Biochemist: The target is an HTH HARE-type domain-containing protein: MSKYDQAAIEAVELIYQGATNSPVEAWDIATSELFGKGSWGQKKGCPKNAFLGLCEEGCIEGIPKGLYNTRRKSKNKDYAIKAVKLIKVQPNLLENIKELWNKVTNNSGISHNHQMDVVKALSKKNYIQG

The starting antibody Fv is: VH: QVQLQESGPGLVKPSETLSLTCTVSGFTDTLRFVHWVRQAPGKGLEWLGVIVSNGYANYNTPFTSRLTISVDTSKNQFSLKLSSVTAADTAVYYCARAEKKAFEHWGQGTLVTVSS VL: EIVLTQSPDFQSVTPKEKVTITCRASQSVGTNLHWYQQKPDQSPKLLIKHASQSASGIPSRFSGSGSGTDFTLTINSLEAEDAATYYCQQSYSTNTTFGQGTKLEIK

This is the structural model for those sequences.
Amino acid sequence: MSKYDQAAIEAVELIYQGATNSPVEAWDIATSELFGKGSWGQKKGCPKNAFLGLCEEGCIEGIPKGLYNTRRKSKNKDYAIKAVKLIKVQPNLLENIKELWNKVTNNSGISHNHQMDVVKALSKKNYIQG
Amino acid sequence: QVQLQESGPGLVKPSETLSLTCTVSGFTDTLRFVHWVRQAPGKGLEWLGVIVSNGYANYNTPFTSRLTISVDTSKNQFSLKLSSVTAADTAVYYCARAEKKAFEHWGQGTLVTVSS
Amino acid sequence: EIVLTQSPDFQSVTPKEKVTITCRASQSVGTNLHWYQQKPDQSPKLLIKHASQSASGIPSRFSGSGSGTDFTLTINSLEAEDAATYYCQQSYSTNTTFGQGTKLEIK
């Protein structure tokens, strides 16, 4: 389990338990603990935007659809949403992140940067809404 | 099954620091959450704050200057310290765990009396 | 701060009667409203979560209703063991608050 897998799980659990109602704050709290406040790992946008994109589209059970991310346009949101849809049809993709990423990006050759770690972690925890 | 148990001194002198520990077991989540709630004799319930096993804490506004909640994850122990206590801080202190924001699990509570 | 006001503060009731307790929030809390029962010298016990969902193991005579600002806990056929103090709790804000309580006694 990568630190971004763990960050995604912890961010959702912070919201579930009422420690925060903000997905942005939840991600910042989780990544501060895991990487250190202000670190490069915390600042990495690809997994953060994937996480917030799932939150915004209501893909995470118990987190209302809404406008949580101040960066409104993100390919990483679109990648995360497409990954969720693909996993519903082909659940075995959870065990092959490279194949999942290739399908999400239409084999474009874009380097994976932890976006699918977020999707995988939340899917395996059954936090993704149906 | 989730279990919570409060412990600590039952008597604290005015102006000193009240210190309690909640020992927890049976949590299945990645993070562990402990809420502290108190109840003065004959009075209602008052939420004090929440501590998360990663060190994050959120305190009820009136207590932000006096209250510290902390965790020792290796011992599954969550601590509460309330400084500069007065007789108004005499209460039964509970630790509790929420499930989707409702307090499903409560410790048995421990009475702390603030008296000279 | 979201203030929860319960009514009544106290009620003396006869077994098998229907009992209604209300909770009014100072602002909308949606369905983020929970009910607890507390007997003397005991910890609170969750009865109803999210306005209307029964907690595990709670007798069917307990039910909850409402949304927004006005909420009701109903005990459809009071039993002697239901003598207790009842509290509502809002979880809409991270600074969760409780109502002042409603004490039920058996005549």
């Amino acid at each position: 389990m990568s630190k971004y897998d763990q960050a995604a799980i912890e961010a959702v659990e912070l919201i579930y338990q009422g420690a925060t109602n903000s997905p942005v704050e939840a991600w910042d709290i989780a990544t501060s603990e895991l990487f250190g406040k202000g670190s490069w790992g915390q600042k990495k946008g690809c997994p953060k935007n994937a996480f917030l994109g799932l939150c915004e589209e209501g893909c995470i059970e118990g987190i209302p659809k809404g406008l949580y991310n101040t960066r409104r346009k993100s390919k990483n949101k679109d990648y995360a949403i497409k990954a969720v849809k693909l996993i519903k049809v082909q659940p075995n993709l959870l065990e092959n992140i490279k194949e999942l990423w290739n399908k999400v990006t239409n084999n474009s050759g874009i380097s994976h940067n932890h976006q699918m770690d977020v999707v995988k972690a939340l899917s395996k925890k059954n936090y993704i809404q149906g | 099954q989730v279990q919570l148990q409060e412990s600590g001194p039952g008597l604290v002198k005015p102006s000193e620091t009240l210190s309690l520990t909640c020992t927890v077991s049976g949590f299945t989540d990645t993070l562990r959450f402990v809420h502290w709630v108190r109840q003065a004799p004959g009075k209602g319930l008052e939420w004090l704050g929440v501590i998360v096993s990663n060190g994050y804490a959120n305190y009820n506004t009136p207590f932000t200057s006096r209250l510290t909640i902390s965790v020792d994850t290796s011992k599954n122990q969550f601590s509460l310290k309330l400084s500069s206590v007065t007789a108004a801080d005499t209460a039964v202190y509970y630790c509790a765990r929420a499930e989707k924001k409702a307090f499903e699990h409560w410790g048995q509570g421990t009475l702390v009396t603030v008296s000279s | 701060e979201i203030v929860l006001t319960q009514s009544p503060d106290f009620q003396s009731v006869t077994p098998k009667e229907k009992v209604t307790i209300t909770c009014r929030a100072s602002q909308s809390v949606g369905t983020n409203l929970h009910w607890y029962q507390q007997k003397p010298d005991q910890s609170p016990k969750l009865l109803i979560k999210h306005a209307s969902q029964s907690a595990s193991g709670i007798p069917s005579r307990f039910s909850g209703s409402g949304s927004g600002t006005d909420f009701t806990l109903t005990i459809n056929s009071l039993e002697a063991e239901d003598a207790a103090t009842y509290y509502c709790q809002q979880s809409y804000s991270t600074n969760t608050t409780f109502g002042q309580g409603t004490k039920l006694e058996i005549k």

Structural biologist: All structures and binding effects here are computed predictions, not experimental measurements.

Biochemist: Numbering each chain sequentially, with H: for heavy, L: for light and no prefix for the target, what does H:Lys101Phe do?

Structural biologist: This CDR-H3 lysine hydrogen-bonds to Asn21. Predicted affinity rises with the mutation, making this the parent sequence. The ring lies against Ile15, Tyr16 and Gly62, its backbone bonds to that of Tyr16, and H:Lys100 reaches Tyr127. Covering nonpolar surface probably outweighs the lost hydrogen bond.

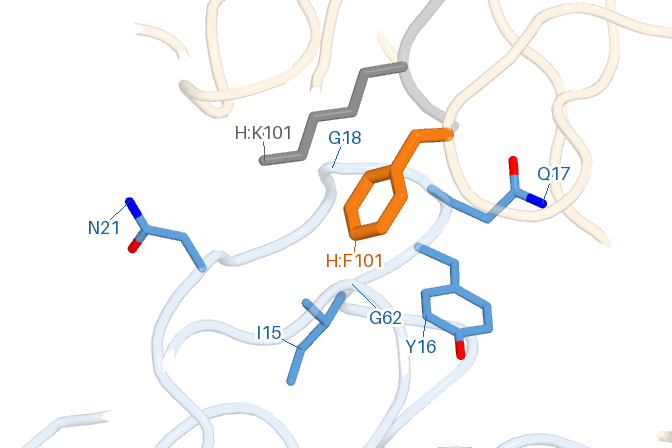
H:Lys101Phe near Ile15, Tyr16, Asn21 and Gly62, with the old side chain gray, the new orange and target residues blue. These views use one predicted model apiece and draw its polar contacts as dashes; a bond that most other predictions lack is treated as absent in the text.

Biochemist: What about H:Phe101Tyr?

Structural biologist: It adds a hydroxyl to the ring on Ile15, Tyr16 and Gly62. The variant is inferior by the score, so phenylalanine stays. Tyrosine keeps those contacts and bonds to the Gly62 backbone, which may not repay stripping water from the hydroxyl.

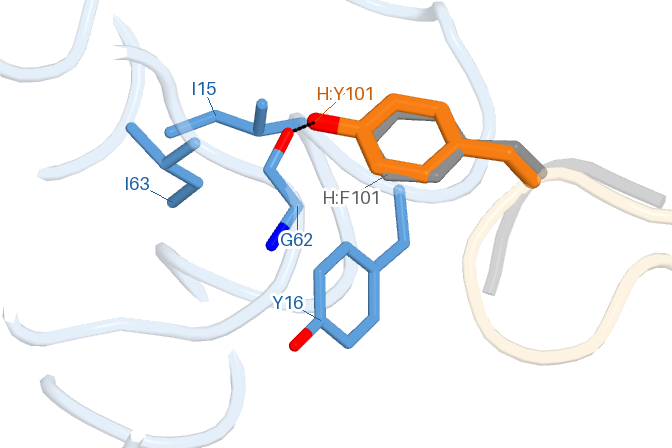
H:Phe101Tyr beside Ile15, Tyr16 and Gly62.

Biochemist: And H:Thr30Arg, in CDR-H1?

Structural biologist: Threonine only grazes Gln6 and Glu10. The modelled interface improves, and arginine is kept. It forms salt bridges with Glu10 and Glu33 and touches Leu34, though H:Tyr56 loses its bond to the Ala19 backbone. A long, positive side chain seems to suit this acidic patch.

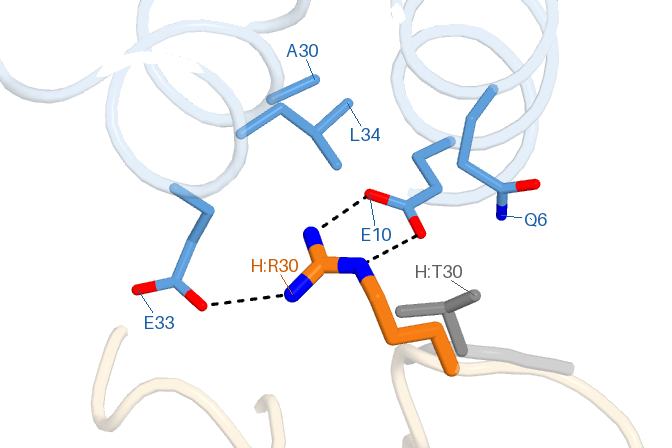
H:Thr30Arg with Gln6, Glu10, Glu33 and Leu34.

Biochemist: Next door, how does H:Leu31Asn fare?

Structural biologist: Leucine rests against Glu10. Predicted affinity falls sharply, so the mutation is dropped. Asparagine still meets Glu10 and hydrogen-bonds to Glu13, but H:Arg30 loses Leu34. The position appears to need nonpolar bulk more than a hydrogen bond.

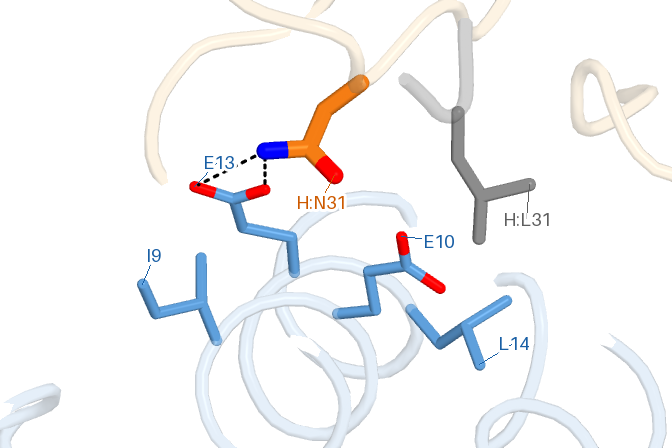
H:Leu31Asn near Glu10, Glu13 and Leu14.

Biochemist: What does L:Thr94Phe do in CDR-L3?

Structural biologist: Threonine fits against a target loop at Gly18, Thr20 and Asn21. The calculation disfavors this step, so threonine remains. The ring loses Gly18, H:His35 its bond to the Gln17 backbone, and H:Phe101 its Ile15 contact and Tyr16 bond. The extra bulk may shift the neighboring heavy chain.

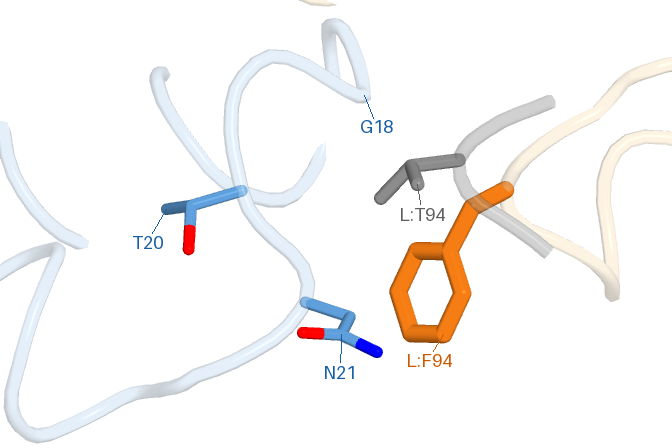
L:Thr94Phe against Gly18, Thr20 and Asn21.

Biochemist: And H:Val50Tyr, in CDR-H2?

Structural biologist: Valine lightly brushes Gln17, Gly18 and Ala19. Predicted affinity is far lower with tyrosine, which is discarded. No reliable pose emerges, so the new contacts are unknown; perhaps the ring has no room.

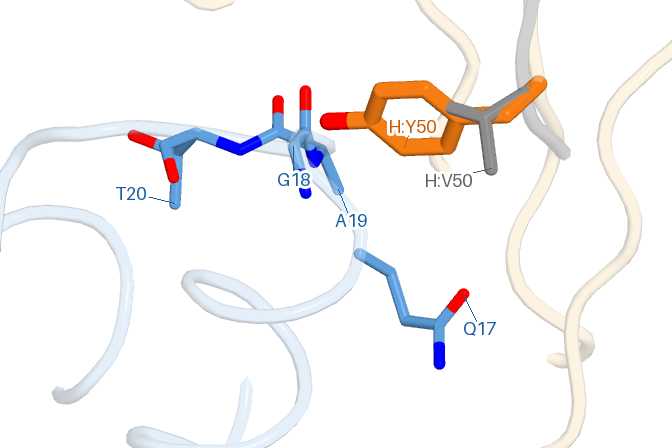
H:Val50Tyr overlaid on the parent pose near Gln17, Gly18 and Ala19.

Biochemist: What happens with H:Val52Ala?

Structural biologist: This CDR-H2 valine sits on Leu14. Alanine is superior by the score and joins the parent sequence. It hardly reaches Leu14, but H:Leu31 now packs there, so trimming one side chain may let another settle.

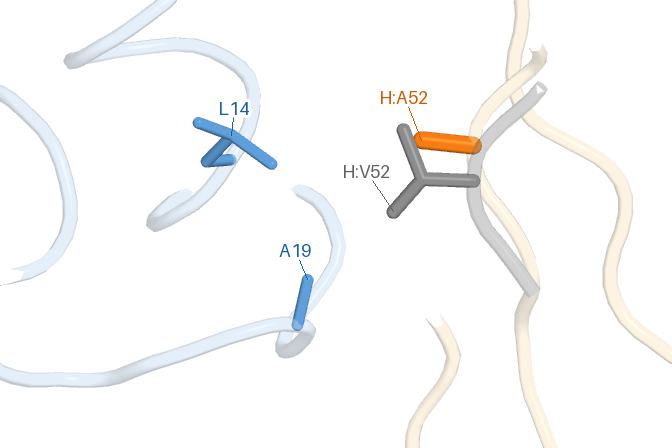
H:Val52Ala beside Leu14 and Ala19.

Biochemist: How about H:Asp29Tyr/H:Lys100Arg/L:Asn95Gln together?

Structural biologist: In CDR-H1, H:Asp29 pairs with Lys125 but lies near the like-charged Glu13. In CDR-H3, H:Lys100 touches Tyr16 and Tyr127, pairs with Glu61 and bonds to the Asn126 backbone. L:Asn95 has no lasting target contact. Predicted affinity is higher, and all three carry forward.

H:Tyr29 lies against Glu13 and Lys125 and hydrogen-bonds to Tyr127. H:Arg100 keeps lysine's contacts except Tyr127, and L:Gln95 still has no steady partner. H:Arg97 gains a salt bridge to Glu13, while H:His35 loses its packing against Gln17. Relieving repulsion at Glu13 is a plausible reason, but no mutation can be credited alone.

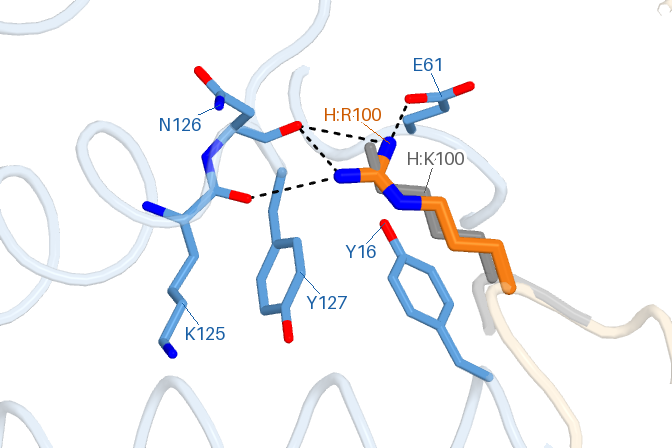
H:Lys100Arg among Tyr16, Glu61, Asn126 and Tyr127.

Biochemist: And the combination H:Phe33Ile/H:Arg100Val/L:Thr94Gln?

Structural biologist: H:Phe33, in CDR-H1, covers Glu13, Leu14 and Gln17; H:Arg100 engages Tyr16, Glu61 and Asn126; L:Thr94 meets Gly18, Thr20 and Asn21. The modelled interface deteriorates, and none is kept. Isoleucine trades Glu13 for Ala19, valine retains only Tyr16, and H:Tyr29 loses Lys125 and Tyr127. Glutamine bonds to the backbone from Gly18 through Asn21, but the losses, including the Glu61 salt bridge, apparently weigh more. The individual effects cannot be separated.

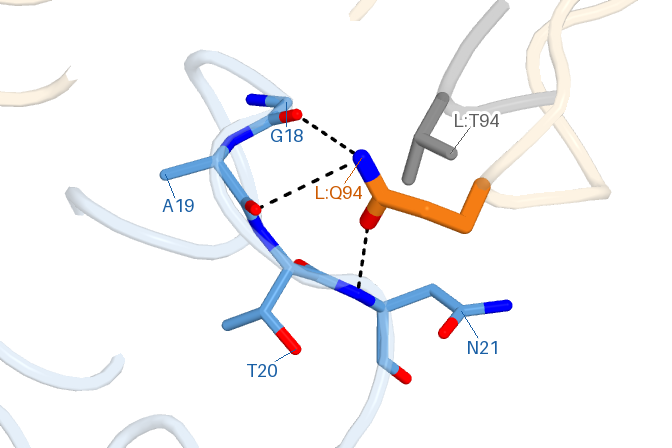
L:Thr94Gln along Gly18, Ala19, Thr20 and Asn21.

Biochemist: What comes of H:Tyr56Trp/H:Arg100Tyr/H:Phe101Gly?

Structural biologist: H:Tyr56, in CDR-H2, touches Ala19 and Ile29 and hydrogen-bonds to Glu25. The other two share Tyr16, with arginine also holding Glu61 and Asn126, and phenylalanine Ile15 and Gly62. This step is strongly disfavored by the calculation, and the parent sequence stands. The variant cannot be placed with confidence. Removing both the charge and the ring from CDR-H3 could be costly, though tryptophan may contribute.

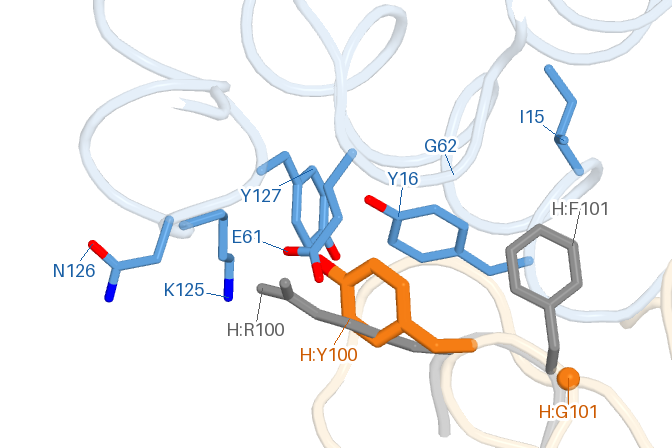
H:Arg100Tyr/H:Phe101Gly overlaid on the parent pose near Ile15, Tyr16, Glu61 and Gly62.

Biochemist: What about H:Leu31Thr?

Structural biologist: Leucine now contacts both Glu10 and Leu14. Threonine is far inferior by the score and is set aside. It hydrogen-bonds to Glu10 but misses Leu14; H:Asn54 gains a bond to Glu33, and H:Tyr29 loses its bond to Tyr127. As with asparagine, polar contacts seem a poor substitute for leucine's packing.

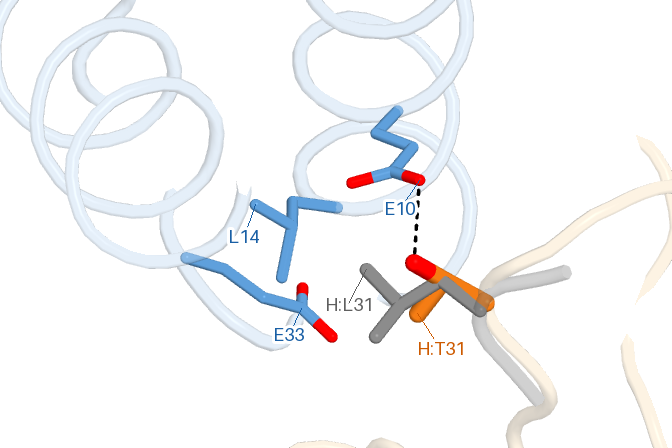
H:Leu31Thr with Glu10, Leu14 and Glu33.

Biochemist: How does H:Val50Tyr behave in the current parent sequence?

Structural biologist: Valine now rests on Ala19. Predicted affinity again falls steeply, and valine stays. The pose is once more uncertain; if crowding is the cause, the smaller H:Ala52 nearby does not relieve it.

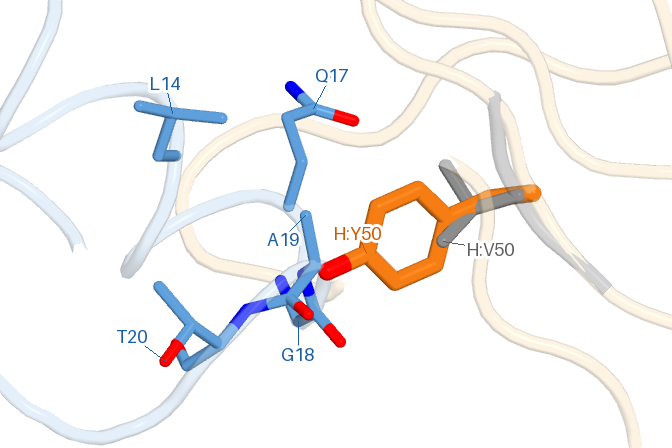
H:Val50Tyr overlaid on the parent pose near Leu14, Gln17 and Ala19.

Biochemist: And H:Phe33His?

Structural biologist: Phenylalanine spans Glu13, Leu14 and Gln17 on a target helix. The modelled interface deteriorates greatly, so histidine is not adopted. It keeps only Gln17, while H:Tyr29 loses Lys125 and Tyr127 and H:Leu31 loses Glu10. Despite gains elsewhere at Gln17 and Asn21, the smaller, more polar ring probably seats CDR-H1 less well.

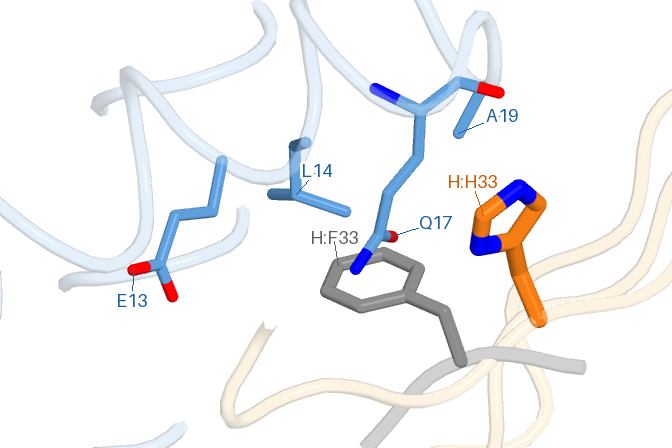
H:Phe33His facing Glu13, Leu14 and Gln17.

Biochemist: What does H:Phe101Trp do?

Structural biologist: Phenylalanine still lies on Ile15, Tyr16 and Gly62. Predicted affinity is much lower, leaving the parent sequence as it is. Tryptophan bonds to the Tyr16 backbone and touches Tyr16 and Gln17, but leaves Ile15 and Gly62. The salt bridge from H:Arg97 to Glu13 is among the other losses. The double ring looks too large for this spot.

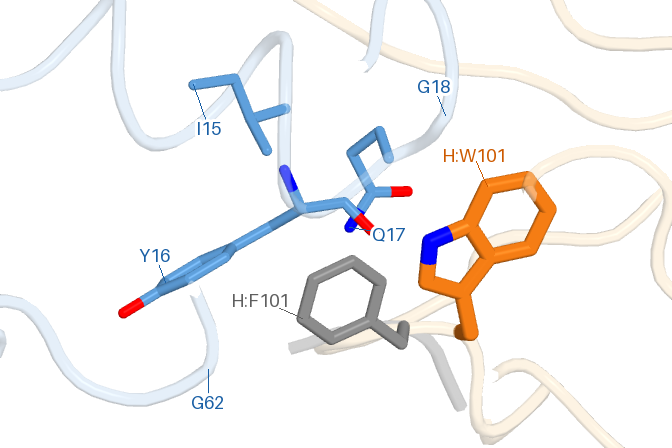
H:Phe101Trp near Ile15, Tyr16, Gln17 and Gly62.

Biochemist: And H:Glu99Asp, in the same loop?

Structural biologist: Glutamate makes only glancing contact with Gln17. Predicted affinity is essentially unchanged, so glutamate stays. Aspartate is equally peripheral, which may be why the shortening matters little.

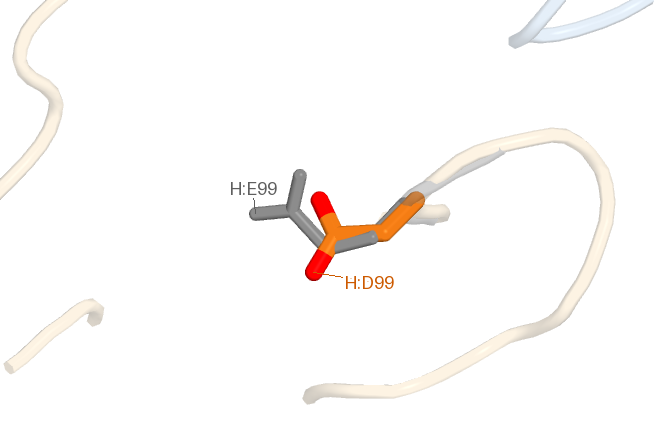
H:Glu99Asp, with no target residue close enough to draw.

Biochemist: What about H:Asn54Asp?

Structural biologist: This CDR-H2 asparagine lies against Glu33. The calculation heavily disfavors aspartate, and it is dropped. The contact persists but now puts two negative charges together, so repulsion is the likely cause.

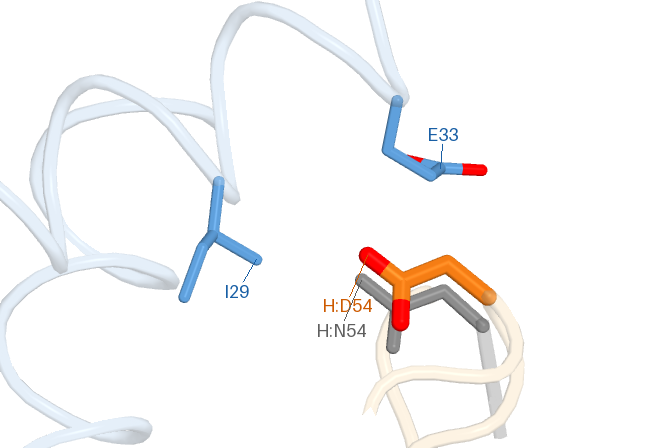
H:Asn54Asp beside Ile29 and Glu33.

Biochemist: Which design comes out best overall?

Structural biologist: The one carrying H:Asp29Tyr/H:Thr30Arg/H:Val52Ala/H:Lys100Arg/H:Lys101Phe/L:Asn95Gln. Its interface is confidently modelled, and its predicted affinity is far higher than the starting design's: VH: QVQLQESGPGLVKPSETLSLTCTVSGFTYRLRFVHWVRQAPGKGLEWLGVIASNGYANYNTPFTSRLTISVDTSKNQFSLKLSSVTAADTAVYYCARAERFAFEHWGQGTLVTVSS VL: EIVLTQSPDFQSVTPKEKVTITCRASQSVGTNLHWYQQKPDQSPKLLIKHASQSASGIPSRFSGSGSGTDFTLTINSLEAEDAATYYCQQSYSTQTTFGQGTKLEIK

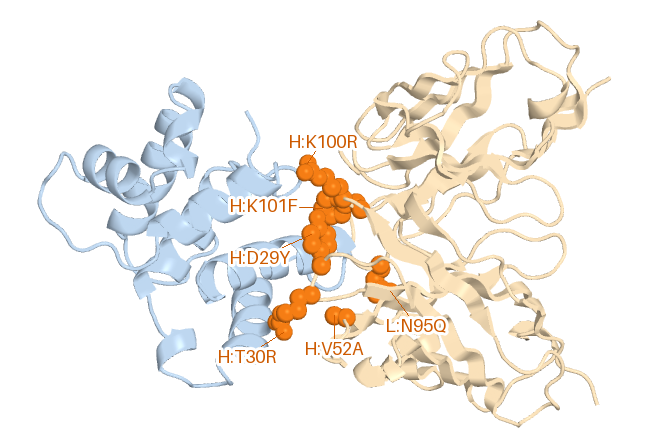
The final complex, with the target pale blue, the binder pale orange and side chains that differ from the start as orange spheres.

Biochemist: So what does this target want from a binder?

Structural biologist: The predictions favor nonpolar side chains fitted around the helix running through Glu10 to Gln17: H:Leu31, H:Phe33 and H:Phe101, the last preferred over lysine, tyrosine and tryptophan. Around them, they favor positive charge facing glutamates, most clearly H:Arg30 at Glu10 and Glu33. H:Arg97 at Glu13, H:Arg100 at Glu61 and a neutral H:Tyr29 fit that pattern, though no step isolates them. Compact residues are preferred at H:Val50, H:Ala52 and L:Thr94. The predictions argue against aromatic rings replacing H:Val50 or L:Thr94, an acid facing Glu33, and giving up nonpolar packing for extra hydrogen bonds.